A nanobody against a DUF2829 domain-containing protein from Negativicutes

The surface covered by the starting nanobody took in the target's N-terminal stretch, a neighbouring helix, and a leucine-rich region near its C-terminus. It was largely hydrophobic, with acidic side chains and accessible backbone among the leucines. Every structure and every effect on binding described here was computed, and none was measured.

Target sequence: MELKEGLLGFDTAIQLLKDDCKVTREKWVEQGKFIVYQKGYPKGIPCNKNTAEAWGLNEGDLFICNPYLQVRNEDGSHSMYSPSSDDVLAEDWCLYLTDDELAFNGLI

Starting nanobody: EVQLQASGGGFVQPGGSLRLSCAASGYTRSILVLGWFRQAPGKEREFVSAIQLYGSGTTYYADSVKGRFTISRDNSKNTVYLQMNSLRAEDTATYYCAPVAVSRSSRGRGLEDYWGQGTQVTVSS

Predicted structure:
């Protein structure tokens, strides 16, 4: 059995995301761009002022959030990630790992 | 399933070089990142180097070995190498190769299941 060589597809990237890994594309690495899976808040999270105003709630009311994907953009901002067809068909998906994350060894 | 065998250790004088090998056998598709770790007697195990096994093969190094050690892979032989140059007495340790944890889910594998016997590196005059 040989070590896997080559590239990850989007199907594997999605499984890694659901397993709490950060994923990126090779072409995004120098931009610092990566995707995470936000598991959401099935029991709710206290809404902030902006959410309360948008929904006609009181600040602090619980707001149930479903899971979704987030992207960290090149400028450091975060937004909801919606994959393009190019992303879905891409084969350059890979793990986004920091040196600190590499310090972990089996116990975590 | 996966078995990892570290080899290539030995005795070397300060300033010398060694190349360690980590041969993988069994079902290796589940390994995304392979790492080298070391442990000296009476000390905790520490990270040395790692390589992603997909894509361009991004490499990672502990600060203490940057510039002296080089990790590489040969997928045709299912083997990862650690080239150790400019060796110092403080590099003396047993070296292990193991998968690097990339998930913290409760269903993630414990990396202890992959530790082999390791390979001894001794640097002394």
């Amino acid at each position: 059995m040989e070590l896997k060589e080559g590239l990850l597809g989007f199907d594997t990237a999605i499984q890694l995301l659901k397993d709490d890994c950060k994923v990126t594309r090779e072409k995004w690495v120098e931009q610092g761009k990566f995707i995470v899976y936000q598991k959401g808040y099935p029991k709710g999270i206290p809404c902030n002022k902006n959410t309360a105003e948008a929904w006609g709630l009181n600040e602090g009311d619980l707001f149930i959030c479903n899971p979704y994907l987030q992207v960290r953009n090149e400028d450091g901002s975060h937004s909801m990630y919606s994959p393009s067809s190019d992303d879905v068909l891409a084969e350059d998906w890979c793990l986004y790992l920091t040196d600190d994350e590499l310090a972990f060894n089996g116990l975590i | 399933e996966v078995q990892l065998q570290a080899s290539g250790g030995g005795f070397v004088q300060p300033g010398g070089s060694l190349r360690l090998s980590c041969a993988a056998s069994g079902y290796t598709r589940s390994i995304l990142v392979l790492g080298w770790f070391r442990q000296a007697p009476g000390k905790e195990r520490e990270f040395v180097s790692a390589i992603q096994l997909y894509g361009s093969g991004t490499t990672y190094y502990a600060d203490s070995v940057k510039g002296r050690f080089t990790i590489s892979r040969d997928n045709s032989k299912n083997t990862v190498y650690l080239q150790m140059n400019s060796l110092r007495a403080e590099d003396t340790a047993t070296y292990y190769c193991a998968p690097v944890a990339v998930s913290r889910s409760s269903r993630g594998r414990g990396l202890e299941d992959y530790w082999g016997q390791g390979t001894q590196v001794t640097v002394s005059s």

Residues are numbered sequentially along each chain, without an antibody numbering scheme, and every change was made in the binder. At the start, the binder's CDR2 lay along target K4, G6 and L8, CDR3 reached target D19, C21 and L95, and framework residues F47 and Y60 covered target L102. This design was the first baseline.

Round 1 combined Y54L, S103H and R109G, and came out far ahead in the prediction. In CDR2, Y54 had rested against target K4 and L8, whereas leucine sat between L8 and L16, a good chemical match. In CDR3, histidine exchanged the serine's hydrogen bond to the target D19 backbone for packing against D19 and C21. Position 109 had no consistent contact in either form. The binder also repositioned, bringing its F37 onto target G106 and drawing its L32 off target L16. No single change could be credited, and all three entered the baseline.

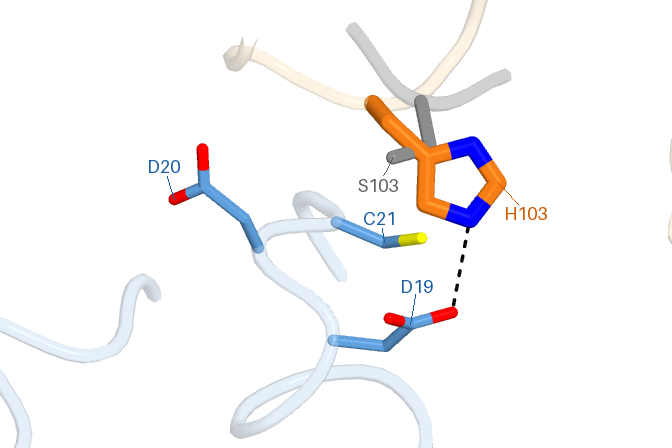
S103H beside target D19, D20 and C21, with the old side chain gray, the new one orange and target residues blue. In every panel, a dashed line is a polar contact in that particular model; the description keeps to bonds found in a majority of the models.

Round 2 tried V102P in CDR3, which gave a poorer predicted binder. Valine had touched target L97, while proline turned to C21 and L95. Some contacts appeared nearby, but the backbone hydrogen bond between binder R104 and target D20 disappeared. Proline's constrained backbone probably reshaped the loop, and valine was retained.

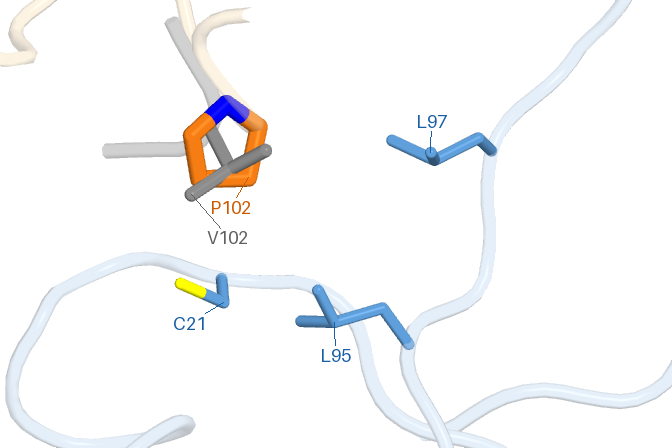
V102P with target C21, L95 and L97.

With S56T in round 3, the modelled interaction got stronger. This CDR2 serine had hydrogen bonded to target E26. Threonine kept that bond and added one between its backbone and that of target G6. Its branched side chain may have steadied the loop while still offering a hydroxyl. T56 joined the baseline.

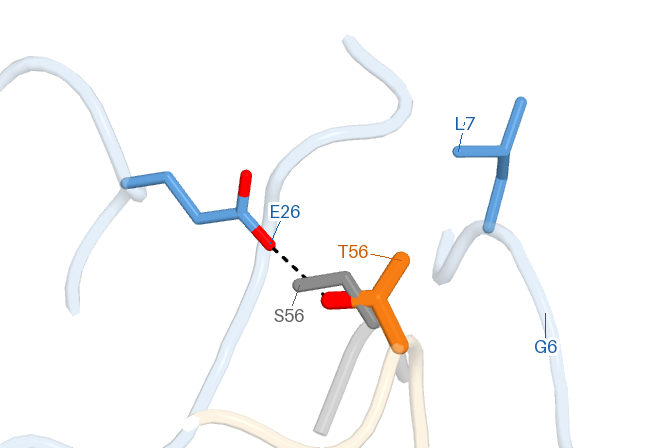
S56T with target G6, L7 and E26.

R29K, in round 4, left predicted affinity about the same. Both basic side chains only brushed target M1 and L3, so this CDR1 position seemed to contribute little. The change was not kept.

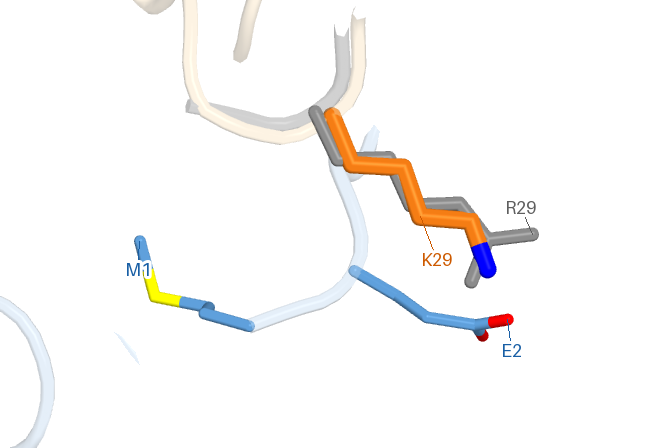
R29K near target M1 and E2.

Round 5 brought L32F, T56L and S105F together, and the design fell far behind in the prediction. In the baseline, binder L32 lay against target L95, T56 bonded to G6 and E26, and the S105 backbone bonded to D20. The variant could not be placed reliably on the target, so its contacts were unknown. Added bulk or the missing hydroxyl at 56 might have been responsible, but the changes could not be separated, and all were dropped.

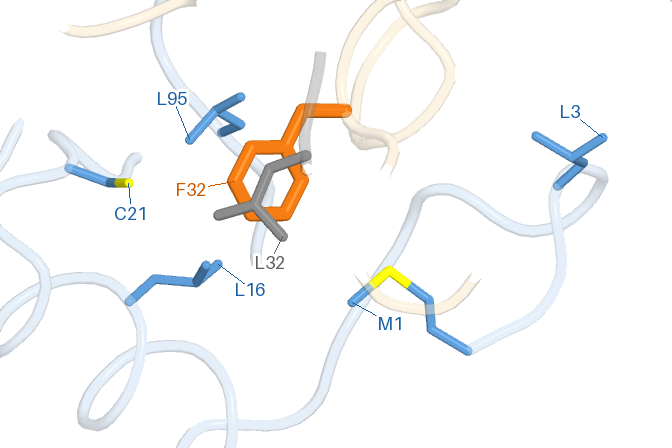
L32F with target M1, L3, L16, C21 and L95.

In round 6, R104Q made no appreciable difference to modelled binding. This CDR3 arginine had formed a salt bridge with target D20 and a hydrogen bond to the Y37 backbone. Glutamine gave up both, but preserved the backbone bond and packing with D20 and also touched target K22. The positive charge therefore appeared dispensable, although arginine stayed in the baseline.

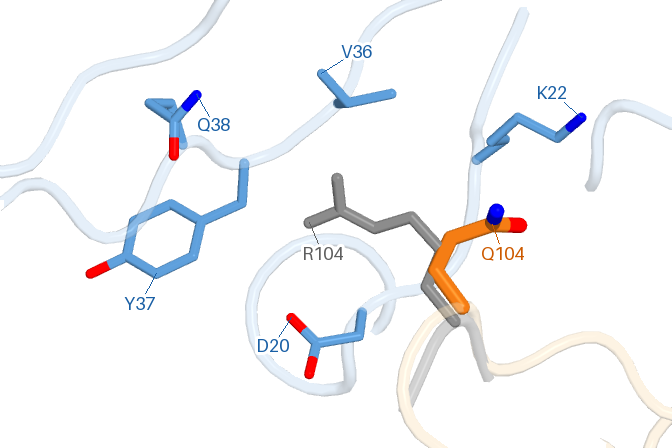
R104Q with target D20, K22 and Y37.

Round 7 placed R104F at the same site and was expected to reduce affinity sharply. Phenylalanine still touched target D20, but lost all the arginine's polar contacts, including the backbone bond that glutamine had preserved. Farther away, binder L54 left target L3 and L95. A rigid nonpolar ring apparently suited this site much less than a flexible polar chain, and it was discarded.

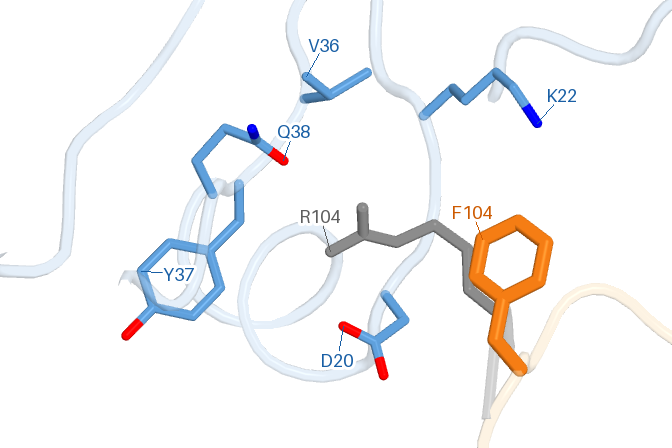
R104F with target D20, K22 and Y37.

T58L came out ahead in the prediction in round 8. The CDR2 threonine had hardly reached target E26 and C94, and leucine settled against both. The longer side chain probably filled spare room, since even a glutamate offers nonpolar carbons to lean on. L58 was carried forward.

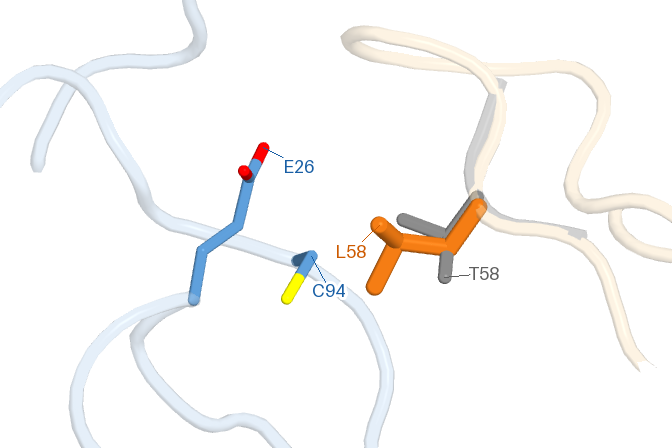
T58L with target E26 and C94.

Round 9 introduced R29V, G55Y and R104Y, producing a much poorer predicted binder. Binder G55 had made backbone hydrogen bonds with target K4 and G6, whereas tyrosine there found no lasting partner. The binder sat differently, with position 104 moving from target D20 and Y37 to L102, and position 29 from the edge of M1 to the edge of L107. Binder T56 lost its bonds too. Either tyrosine was a plausible cause, though neither was tested alone, and the baseline stood.

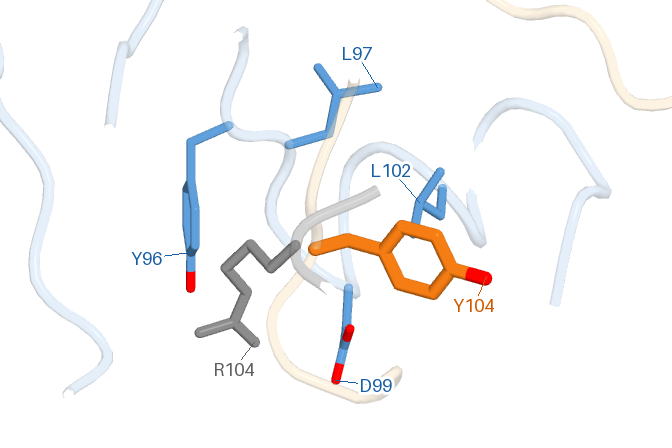
R104Y with target Y96, L97, D99 and L102, the old binder laid onto the new pose.

For L54S in round 10, the modelled interaction got weaker. Leucine had spanned target L8, L16 and L95, while serine reached only L8. The binder shifted, losing the backbone bonds from its G55 to target K4 and from its T56 to target G6. A small polar residue seemed unable to fill this hydrophobic patch, so leucine remained.

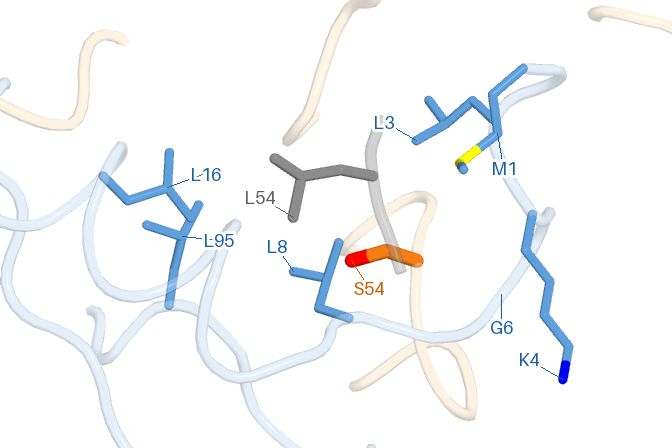
L54S with target K4, G6, L8, L16 and L95.

Round 11 made S30N, V100I and G110A, and finished level with the baseline in the prediction. In CDR3, isoleucine met target L102 as valine had, and positions 30 and 110 had no persistent contact before or after. Binder E44 lost touch with target L107 at no evident cost. None of these changes was adopted.

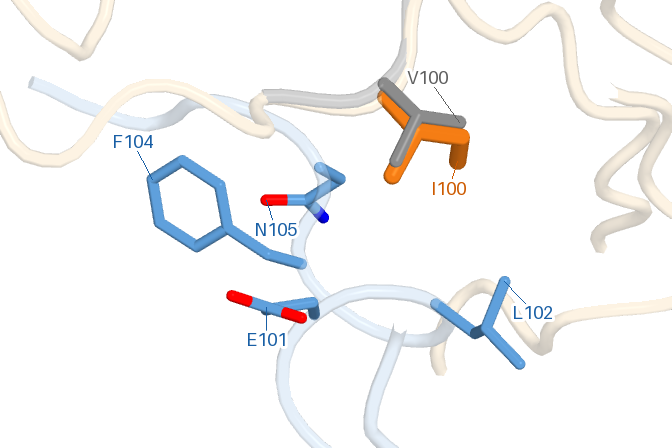
V100I with target E101, L102, F104 and N105.

V100R, A101E and G108S followed in round 12 and were far inferior by the score. Arginine at 100 abandoned target L102 for L107 and the N105 backbone. Glutamate at 101 lost the alanine's backbone bond to target N105, and position 108 lost a faint contact with target I108. The binder moved as well. Charges beside a hydrophobic helix face may have been the trouble, but no change was isolated, and none was kept.

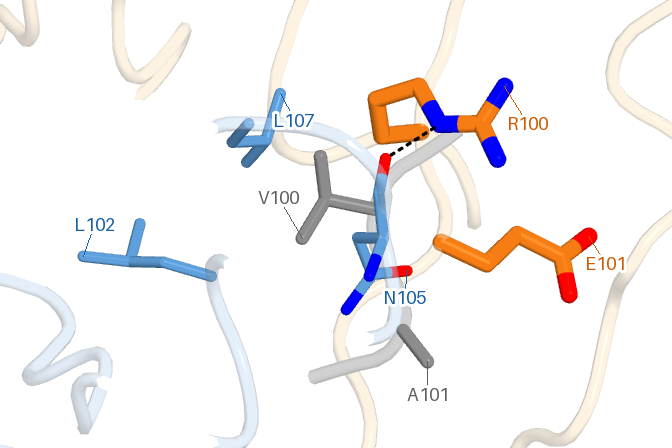
V100R and A101E with target L102, N105 and L107.

Round 13 tested S30N alone, with essentially no effect on predicted affinity. Neither residue engaged the target from this CDR1 position, and the contact between binder E44 and target L107 again lapsed. Serine was retained.

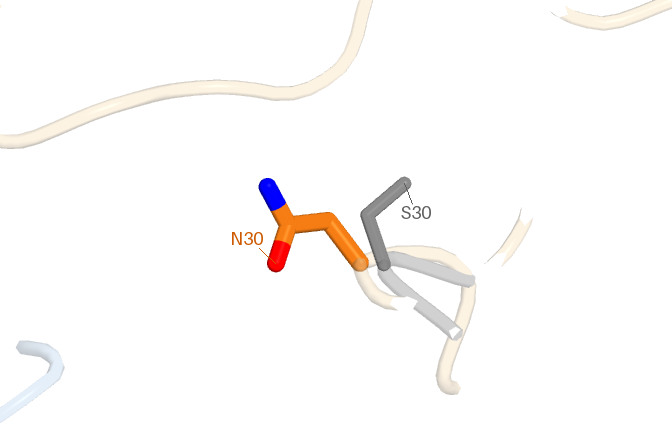
S30N, with no target residue close enough to be drawn.

In round 14, V33P greatly weakened the modelled interaction. Proline kept this CDR1 valine's contact with target L97 and added L95. However, binder L32 left target L95, binder L54 left target L16, and binder G55 lost its bond to target K4. The ring probably distorted the backbone enough to unsettle CDR2, and the change was rejected.

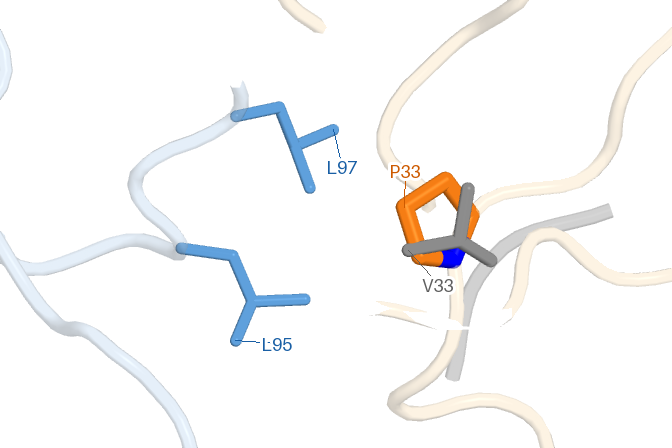
V33P with target L95 and L97.

L32E, in round 15, was neither a better nor a poorer predicted binder. Glutamate lay against target L95 as leucine had, presumably through its carbon chain. Binder V102 also reached target L95, and binder H103 gained a bond to the target D19 backbone. The position tolerated a charge, but leucine stayed.

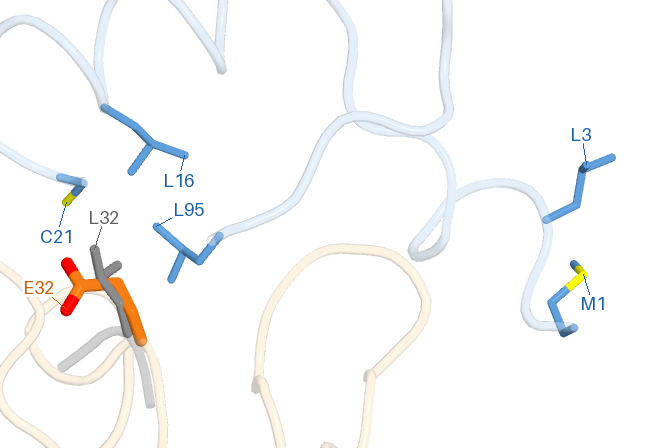
L32E with target M1, L3, L16, C21 and L95.

Round 16 tried V33T, which came out behind in the prediction. Threonine touched target L97 just as valine had, and the only loss, binder E44 against target L107, had been harmless in other rounds. The contacts thus did not explain the result, although a hydroxyl beside a leucine may have been costly to bury. Valine was kept.

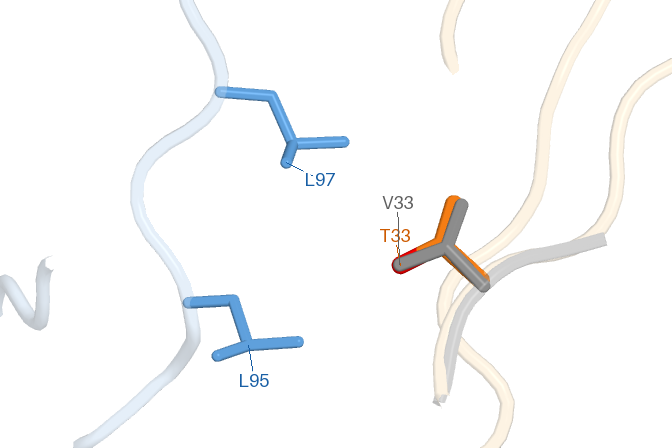
V33T with target L95 and L97.

The best design was the baseline from round 8, carrying Y54L, S56T, T58L, S103H and R109G. It was a far better predicted binder than the start, with an interface modelled at moderate confidence.

Final nanobody: EVQLQASGGGFVQPGGSLRLSCAASGYTRSILVLGWFRQAPGKEREFVSAIQLLGTGLTYYADSVKGRFTISRDNSKNTVYLQMNSLRAEDTATYYCAPVAVHRSSRGGGLEDYWGQGTQVTVSS

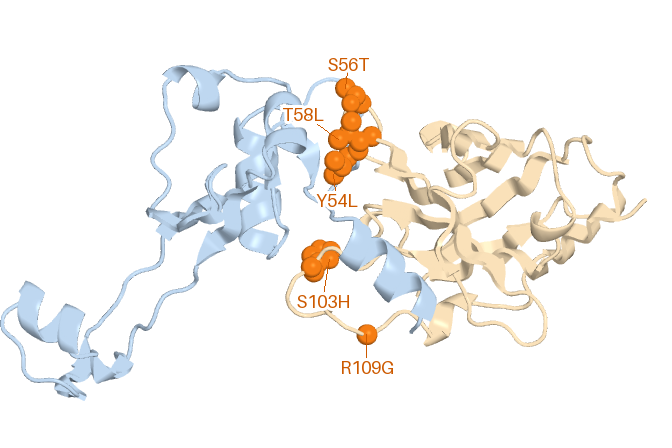
The whole final complex, with the target pale blue, the binder pale orange and side chains that differ from the start as orange spheres.

The predictions favored aliphatic side chains over the target's nonpolar patches: leucine at binder 54 for target L8, L16 and L95, leucine at 58 for target E26 and C94, and valine at 33 and 102 for target L97. Target L102 was covered by binder F47, Y60 and either valine or isoleucine at 100. The favored designs also paired the backbone of binder G55 and T56 with target K4 and G6, with T56 bonding to target E26. In CDR3 they placed H103 against target D19 and C21, and accepted arginine or glutamine at 104, with its backbone bonded to target D20.

Binder positions 29, 30 and 32 tolerated the single substitutions tried without predicted gain. The predictions disfavored proline at 33 or 102, small polar residues at 33 or 54, and phenylalanine at 104. On the weaker evidence of combined changes, they also argued against bulk at 55 and 56 and charges at 100 and 101.